# Substitutions in a minibinder against a Microbacteriaceae acyl-CoA thioesterase

The starting design is a 63-residue minibinder that lays its first strand along a strand of its target, an acyl-CoA thioesterase from Microbacteriaceae. All structures and outcomes described here are model predictions rather than experimental findings.

Target sequence: MTRTQSNSTQSPGTQSTGTQKARTPESEPAASNRSMMQHDRASAALGMVVLRDDPGHAVVSMLVRDDMTNGFQITHGGLVFALADTAFAIACNEDASVTVAAGADITFLAPTHAGQTLTATAVRRVRSGRTGLYDVSVVDDNGVAIAEFRGRSFSTNRAHPARA

Starting binder sequence: MIKQEIVSDDEEVKKLFLPRKKALERFFDENPDSRGGKEVVTANGDRYLVEVKDGKIVITKLN

The predicted pose of the binder on its target:
């Protein structure tokens, strides 16, 4: 079995011969899923701010702008979906494999309006092989339930693309 | 009932995070292990350290 026999013999010239994380991880893991964020022009255009981007646990906020409302001055449901979907995408991309939505369901529970900040919290329910199930709760400034979302993920064989 | 003042030395940082004050308060209530500092990233790639110090939410732009 040769899967994880990486010896620390590759450590060049230092005293810490691989017994610890002497090679500081590049800063990319702290920002995790950075290539996803670099490619996600929709989230950038919508002003989303990621508060947590850990594997299986993401928290994303979005200020509802005047240009995000429908003809009834209520936040477009598609944009609430986009917020929940972004949190889901971050949470389910837990490693180097591109993981995509295989399906999603949302239930809208209350309207929101311009000036409110919405927060989506995505958590892993279960992951088995290439399939995962994640729940996302969207709340307003006061913790009022705005939407519930369930996403089903599928992990592909493609690595996350590097972007220049 | 956490009432946290947002503190930053940058007015543009305050403008970004002030509308999120209650969301941040809730976040730190639900994630107390993050109160010592959490790197927060915007979709356009700016990075901020958000932490709770002396009963206040302190935000520092990391560039």

Binder V41 and A43 form backbone hydrogen bonds with target V50 and M48, while binder L24, F27 and V40 gather around target L51. In the loop between the binder's helices, P19 rests on target L63, and R20 lies against target V49 and T117, hydrogen bonding to target S61 and the G47 backbone. Binder N31, D33 and S34 make polar contacts with target R52, although binder K38 puts a like charge beside it.

## R20L and A43N

Together, R20L and A43N are predicted to diminish binding. The mutant cannot be placed reliably, so its contacts are unknown. Leucine cannot supply the arginine's side-chain hydrogen bonds, and asparagine may crowd the spot where the alanine meets target S43 and A44. The starting design remains the parent.

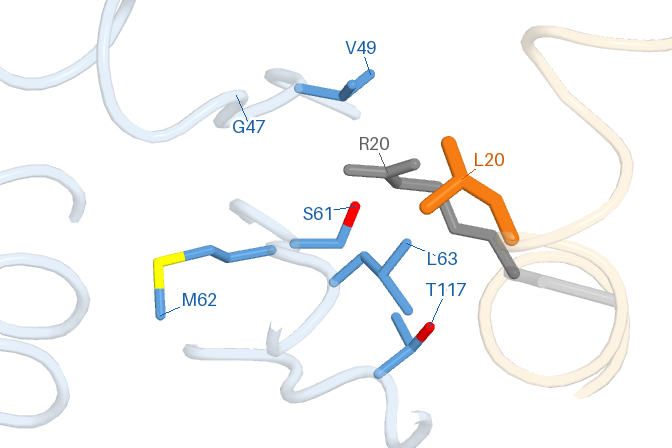
R20L near target G47, V49 and S61, with the old side chain gray, the new one orange and target residues blue. Only one of the repeated predictions is pictured each time, with dashes for its possible hydrogen bonds; the discussion ignores those that don't recur across predictions.

## V41I, R47E and V52A

The strand substitutions V41I, R47E and V52A are predicted to be tolerated, without net gain. Binder I41 touches target L51 but lacks the valine's backbone bond to target V50. Binder E47 gains a salt bridge to target R34, and binder position 52 stays out of contact. Other contacts come and go, especially around target R52, and may cancel out. The parent is kept.

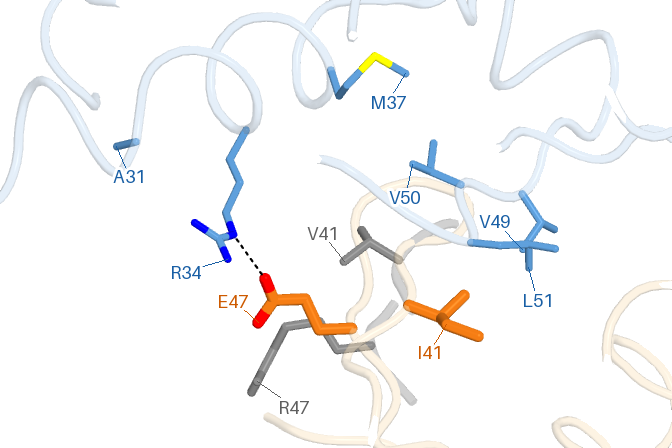
V41I and R47E with target R34, V50 and L51.

## R20K and S34Y

With R20K and S34Y, the design is expected to be a much weaker binder. No dependable pose emerges. Lysine keeps the charge but may not span target G47 and S61 as arginine does, and tyrosine is far bulkier than the loop serine that bonds to target R52. Either could be responsible, and both are dropped.

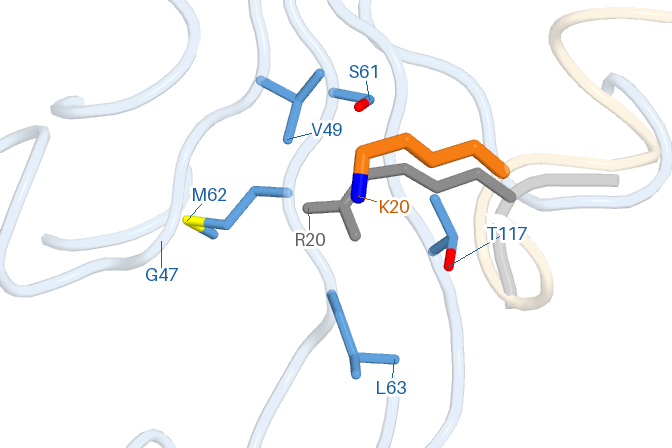
R20K, laid onto the parent's pose, beside target G47, V49 and S61.

## P19N and K22H

The mutant carrying P19N and K22H is far less likely to bind, by the model, and is set aside. Its position on the target is uncertain. Removing the proline may loosen the loop that meets target L63 and T117, while histidine in the second helix may fall short of the lysine's partners, target D141 and N142.

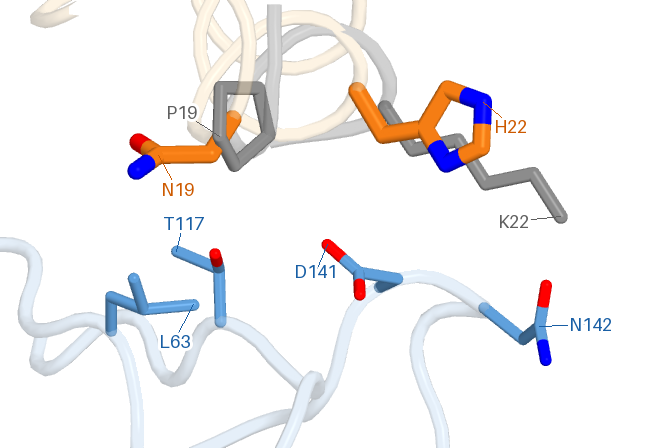
P19N and K22H with target L63, T117, D141 and N142.

## R20Y

On its own, R20Y leaves predicted binding about the same. The tyrosine loses the hydrogen bond to target S61, but bonds to the backbone of target G47 and L63 and adds packing against target S61, M62 and L63. A polar ring can apparently stand in for arginine, so positive charge seems dispensable here. The parent retains R20.

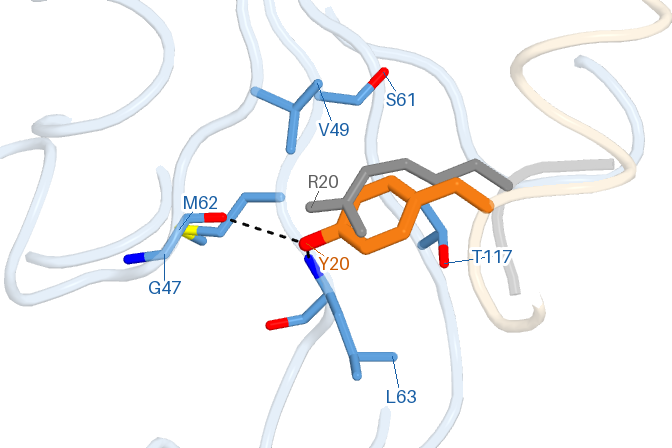
R20Y among target G47, V49, S61, M62 and L63.

## L24V and D33S

Pairing L24V with D33S is predicted to be damaging. The model settles on no trustworthy arrangement. Valine may be too short to reach target L51 from the second helix, and serine cannot reproduce the loop aspartate's salt bridge with target R52. Neither is carried forward.

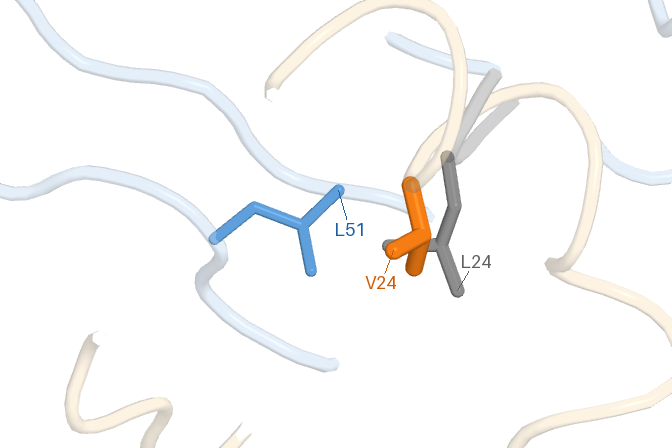
L24V beside target L51.

## V41S

The single substitution V41S is predicted to boost binding. Serine preserves the first strand's backbone bond to target V50 and adds contact with target S32. A small polar side chain may fit beside this target loop more easily than branched valine. The gain comes despite lost packing at binder R20, L24 and F27, and this mutant becomes the parent.

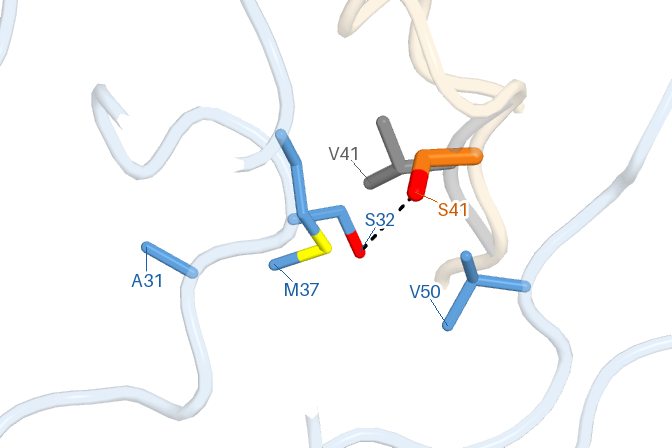
V41S with target A31, S32 and V50.

## N31Y and S41A

Adding N31Y and S41A gives no appreciable change in expected binding. Binder Y31 trades the loop's hydrogen bond to target R52 for one to target H57, and lies against both residues and target V59. Binder A41 keeps the strand pairing and touches target A31 and S32, which suggests that small size matters more here than the hydroxyl. The parent stands.

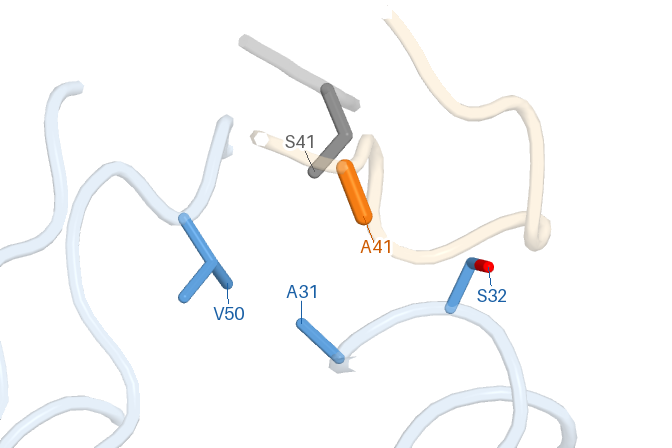
S41A with target A31, S32 and V50.

## F17Y, A43V and N44E

A weaker binder is expected from F17Y, A43V and N44E. Binder Y17, in the first helix, meets target V49 as the phenylalanine does, and binder E44 loses a marginal contact with target A44. Binder V43 sits against target R41 and A44 in a shifted pose, and the backbone bonds to target M48 and V50 both disappear. Disrupted strand pairing is a plausible cause, and the set is discarded.

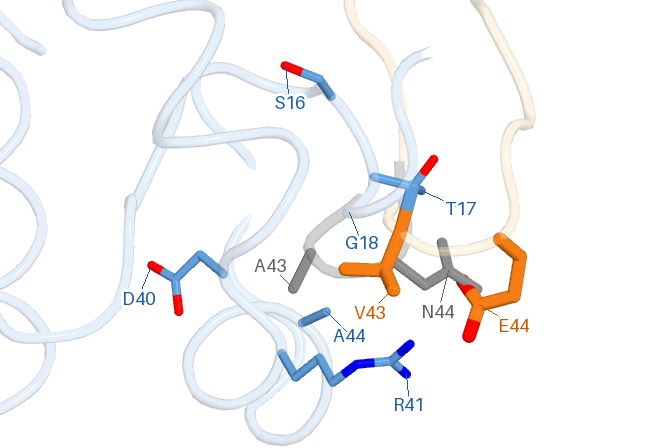
A43V and N44E near target D40, R41 and A44, with the parent laid onto the new pose.

## A23V and R26A

In the second helix, A23V and R26A are predicted to diminish binding. Valine makes fuller contact than alanine, reaching target L51 and T119, but truncating binder R26 removes its hydrogen bond to the target D141 backbone. The added packing may not repay that loss, or valine may suit the helix poorly. The parent is unchanged.

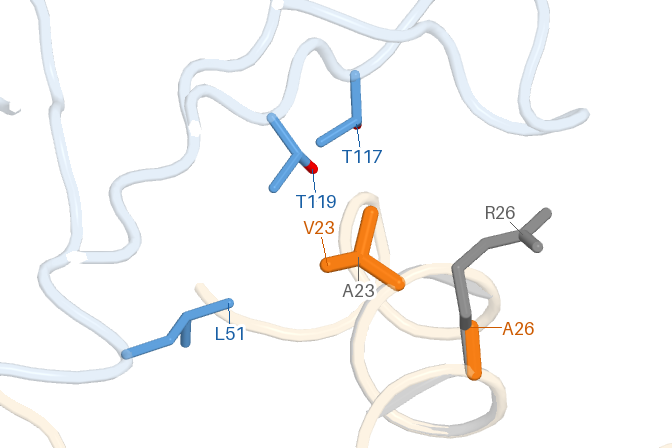
R26A and A23V near target L51, T117 and T119, with the parent superposed on the new pose.

## L16Y, R20L and A43T

By the model, the combination of L16Y, R20L and A43T is less likely to bind. Binder Y16 leans more fully on target V49. Binder T43 gains hydrogen bonds to target S43 and A44 but gives up the backbone pairing with target M48. Binder L20 offers only packing, with no bonds to target G47 or S61. The lost bonds may outweigh the new contacts, and the mutant is not retained.

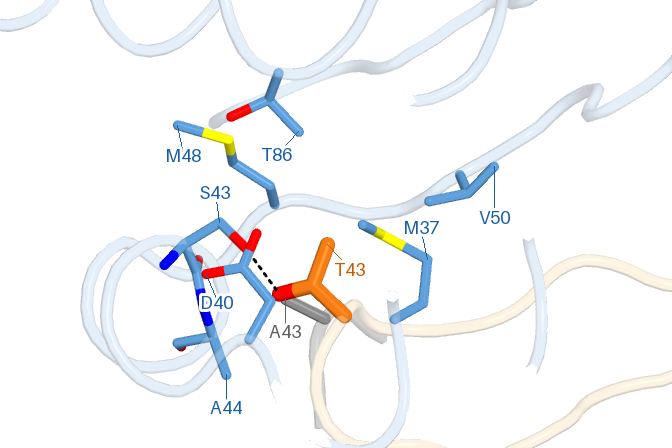
A43T near target M37, S43, A44 and M48, with the parent laid onto the new pose.

## R20H, K22R and N44S

R20H, K22R and N44S together are predicted to boost binding greatly. Binder H20 loses the bond to target G47 but keeps the one to target S61, and its ring lies against target V49, S61 and M62. Binder R22 adds a hydrogen bond to the backbone of target D141, while binder S44 only grazes target A44, like the asparagine it replaces.

Elsewhere, binder R26 bonds to target T119, and the charge of binder K38 no longer sits close to target R52. A compact polar ring and a better anchored helix may both contribute, though their effects cannot be separated. All three substitutions join V41S in the new parent.

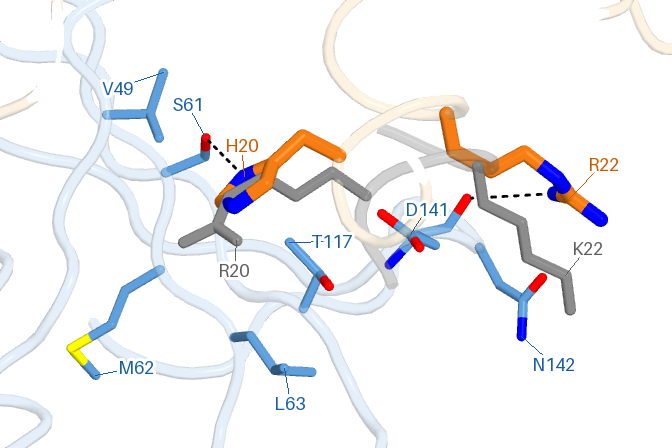
R20H and K22R with target V49, S61, M62 and D141.

## R26M and K38Q

Introducing R26M and K38Q is predicted to be advantageous. Binder M26 exchanges the arginine's bond to target T119 for packing against target D141. In the first strand, where the lysine only brushes target L51 and R52, glutamine hydrogen bonds to the target L51 backbone. A neutral amide plausibly suits a site so near a target arginine. Binder F27 also regains contact with target V59, and this mutant takes over as parent.

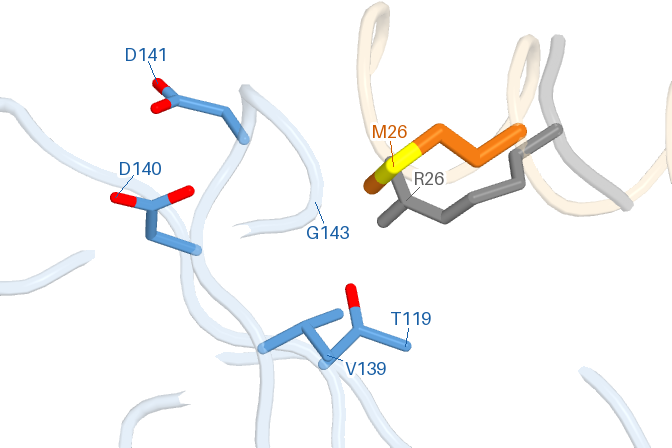
R26M near target T119, V139 and D141.

## M26R and E51K

The M26R and E51K mutant is expected to bind about as well as the parent. Binder R26 keeps the contact with target D141 and bonds to the backbone of target D140 and D141. Binder position 51, in the second strand, has no lasting target contact with either side chain. Methionine thus seems to hold no special advantage at position 26, although the parent keeps it.

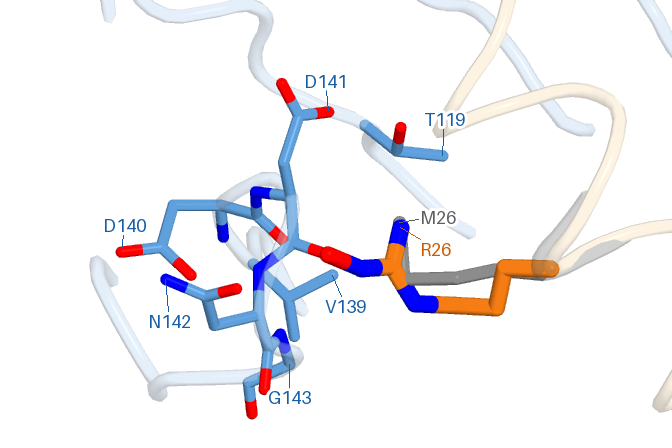
M26R near target D140, D141 and N142.

## H20F, M26R and Q38K

Combining H20F, M26R and Q38K is predicted to be damaging. Binder F20 covers much the same surface as histidine but cannot hydrogen bond to target S61. Binder K38 loses the bond to target L51 and brings positive charge back beside target R52, while binder R26 only skims the loop around target D141. Lost hydrogen bonds and repulsion are both credible causes, and the parent stays.

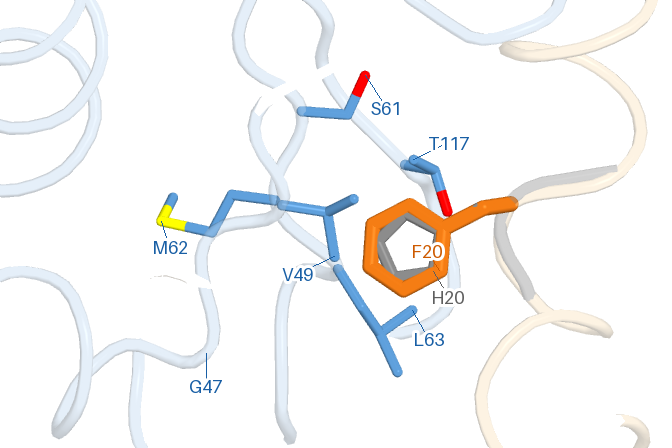
H20F near target V49, S61, M62 and T117, with the parent superposed on the new pose.

## L24F, E39D and G45A

L24F, E39D and G45A make the design less likely to bind, by the model, and are not adopted. Each firms up a faint contact: binder F24 with target L51, binder D39 through a backbone hydrogen bond to target R34, and binder A45 with target Q38. Binder A43 loses its packing against target M48, but the contacts do not clearly explain the decline.

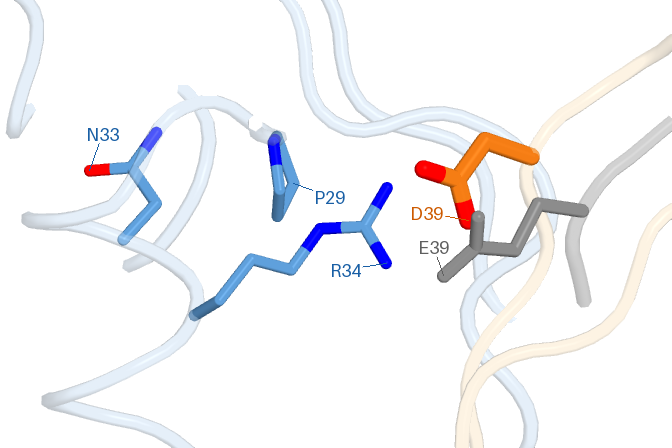
E39D with target P29, N33 and R34.

## The resulting design and what the target favors

The best design carries R20H, K22R, R26M, K38Q, V41S and N44S. It is expected to be a much stronger binder than the starting design, and its interface is modelled with confidence.

Final binder sequence: MIKQEIVSDDEEVKKLFLPHKRALEMFFDENPDSRGGQEVSTASGDRYLVEVKDGKIVITKLN

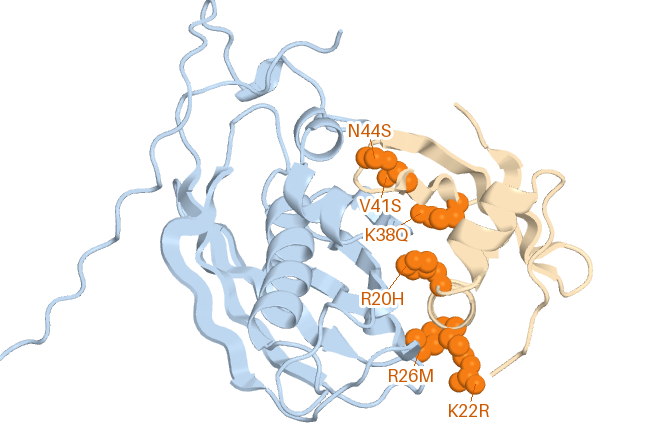
The whole final complex, with the target pale blue, the binder pale orange and side chains that differ from the start as orange spheres.

The predictions favor backbone pairing with target V50 and M48, supported by small side chains: serine or perhaps alanine at binder position 41, and alanine at 43. Binder F27 and V40 supply hydrophobic cover for target L51, and binder P19 does so for target L63. Binder position 20 does best with a side chain that both packs and hydrogen bonds near target S61, such as histidine, with arginine and tyrosine comparable to each other. The favored combinations also place arginine at binder position 22 and a long side chain at 26 against target D141, with neutral glutamine at 38 bonding to the target L51 backbone.

The predictions argue against enlarging binder A43, placing leucine, phenylalanine or lysine at binder position 20, replacing binder P19 or L24, and returning lysine to binder position 38 beside target R52. These cautions come from mutants with several substitutions, so each remains an inference.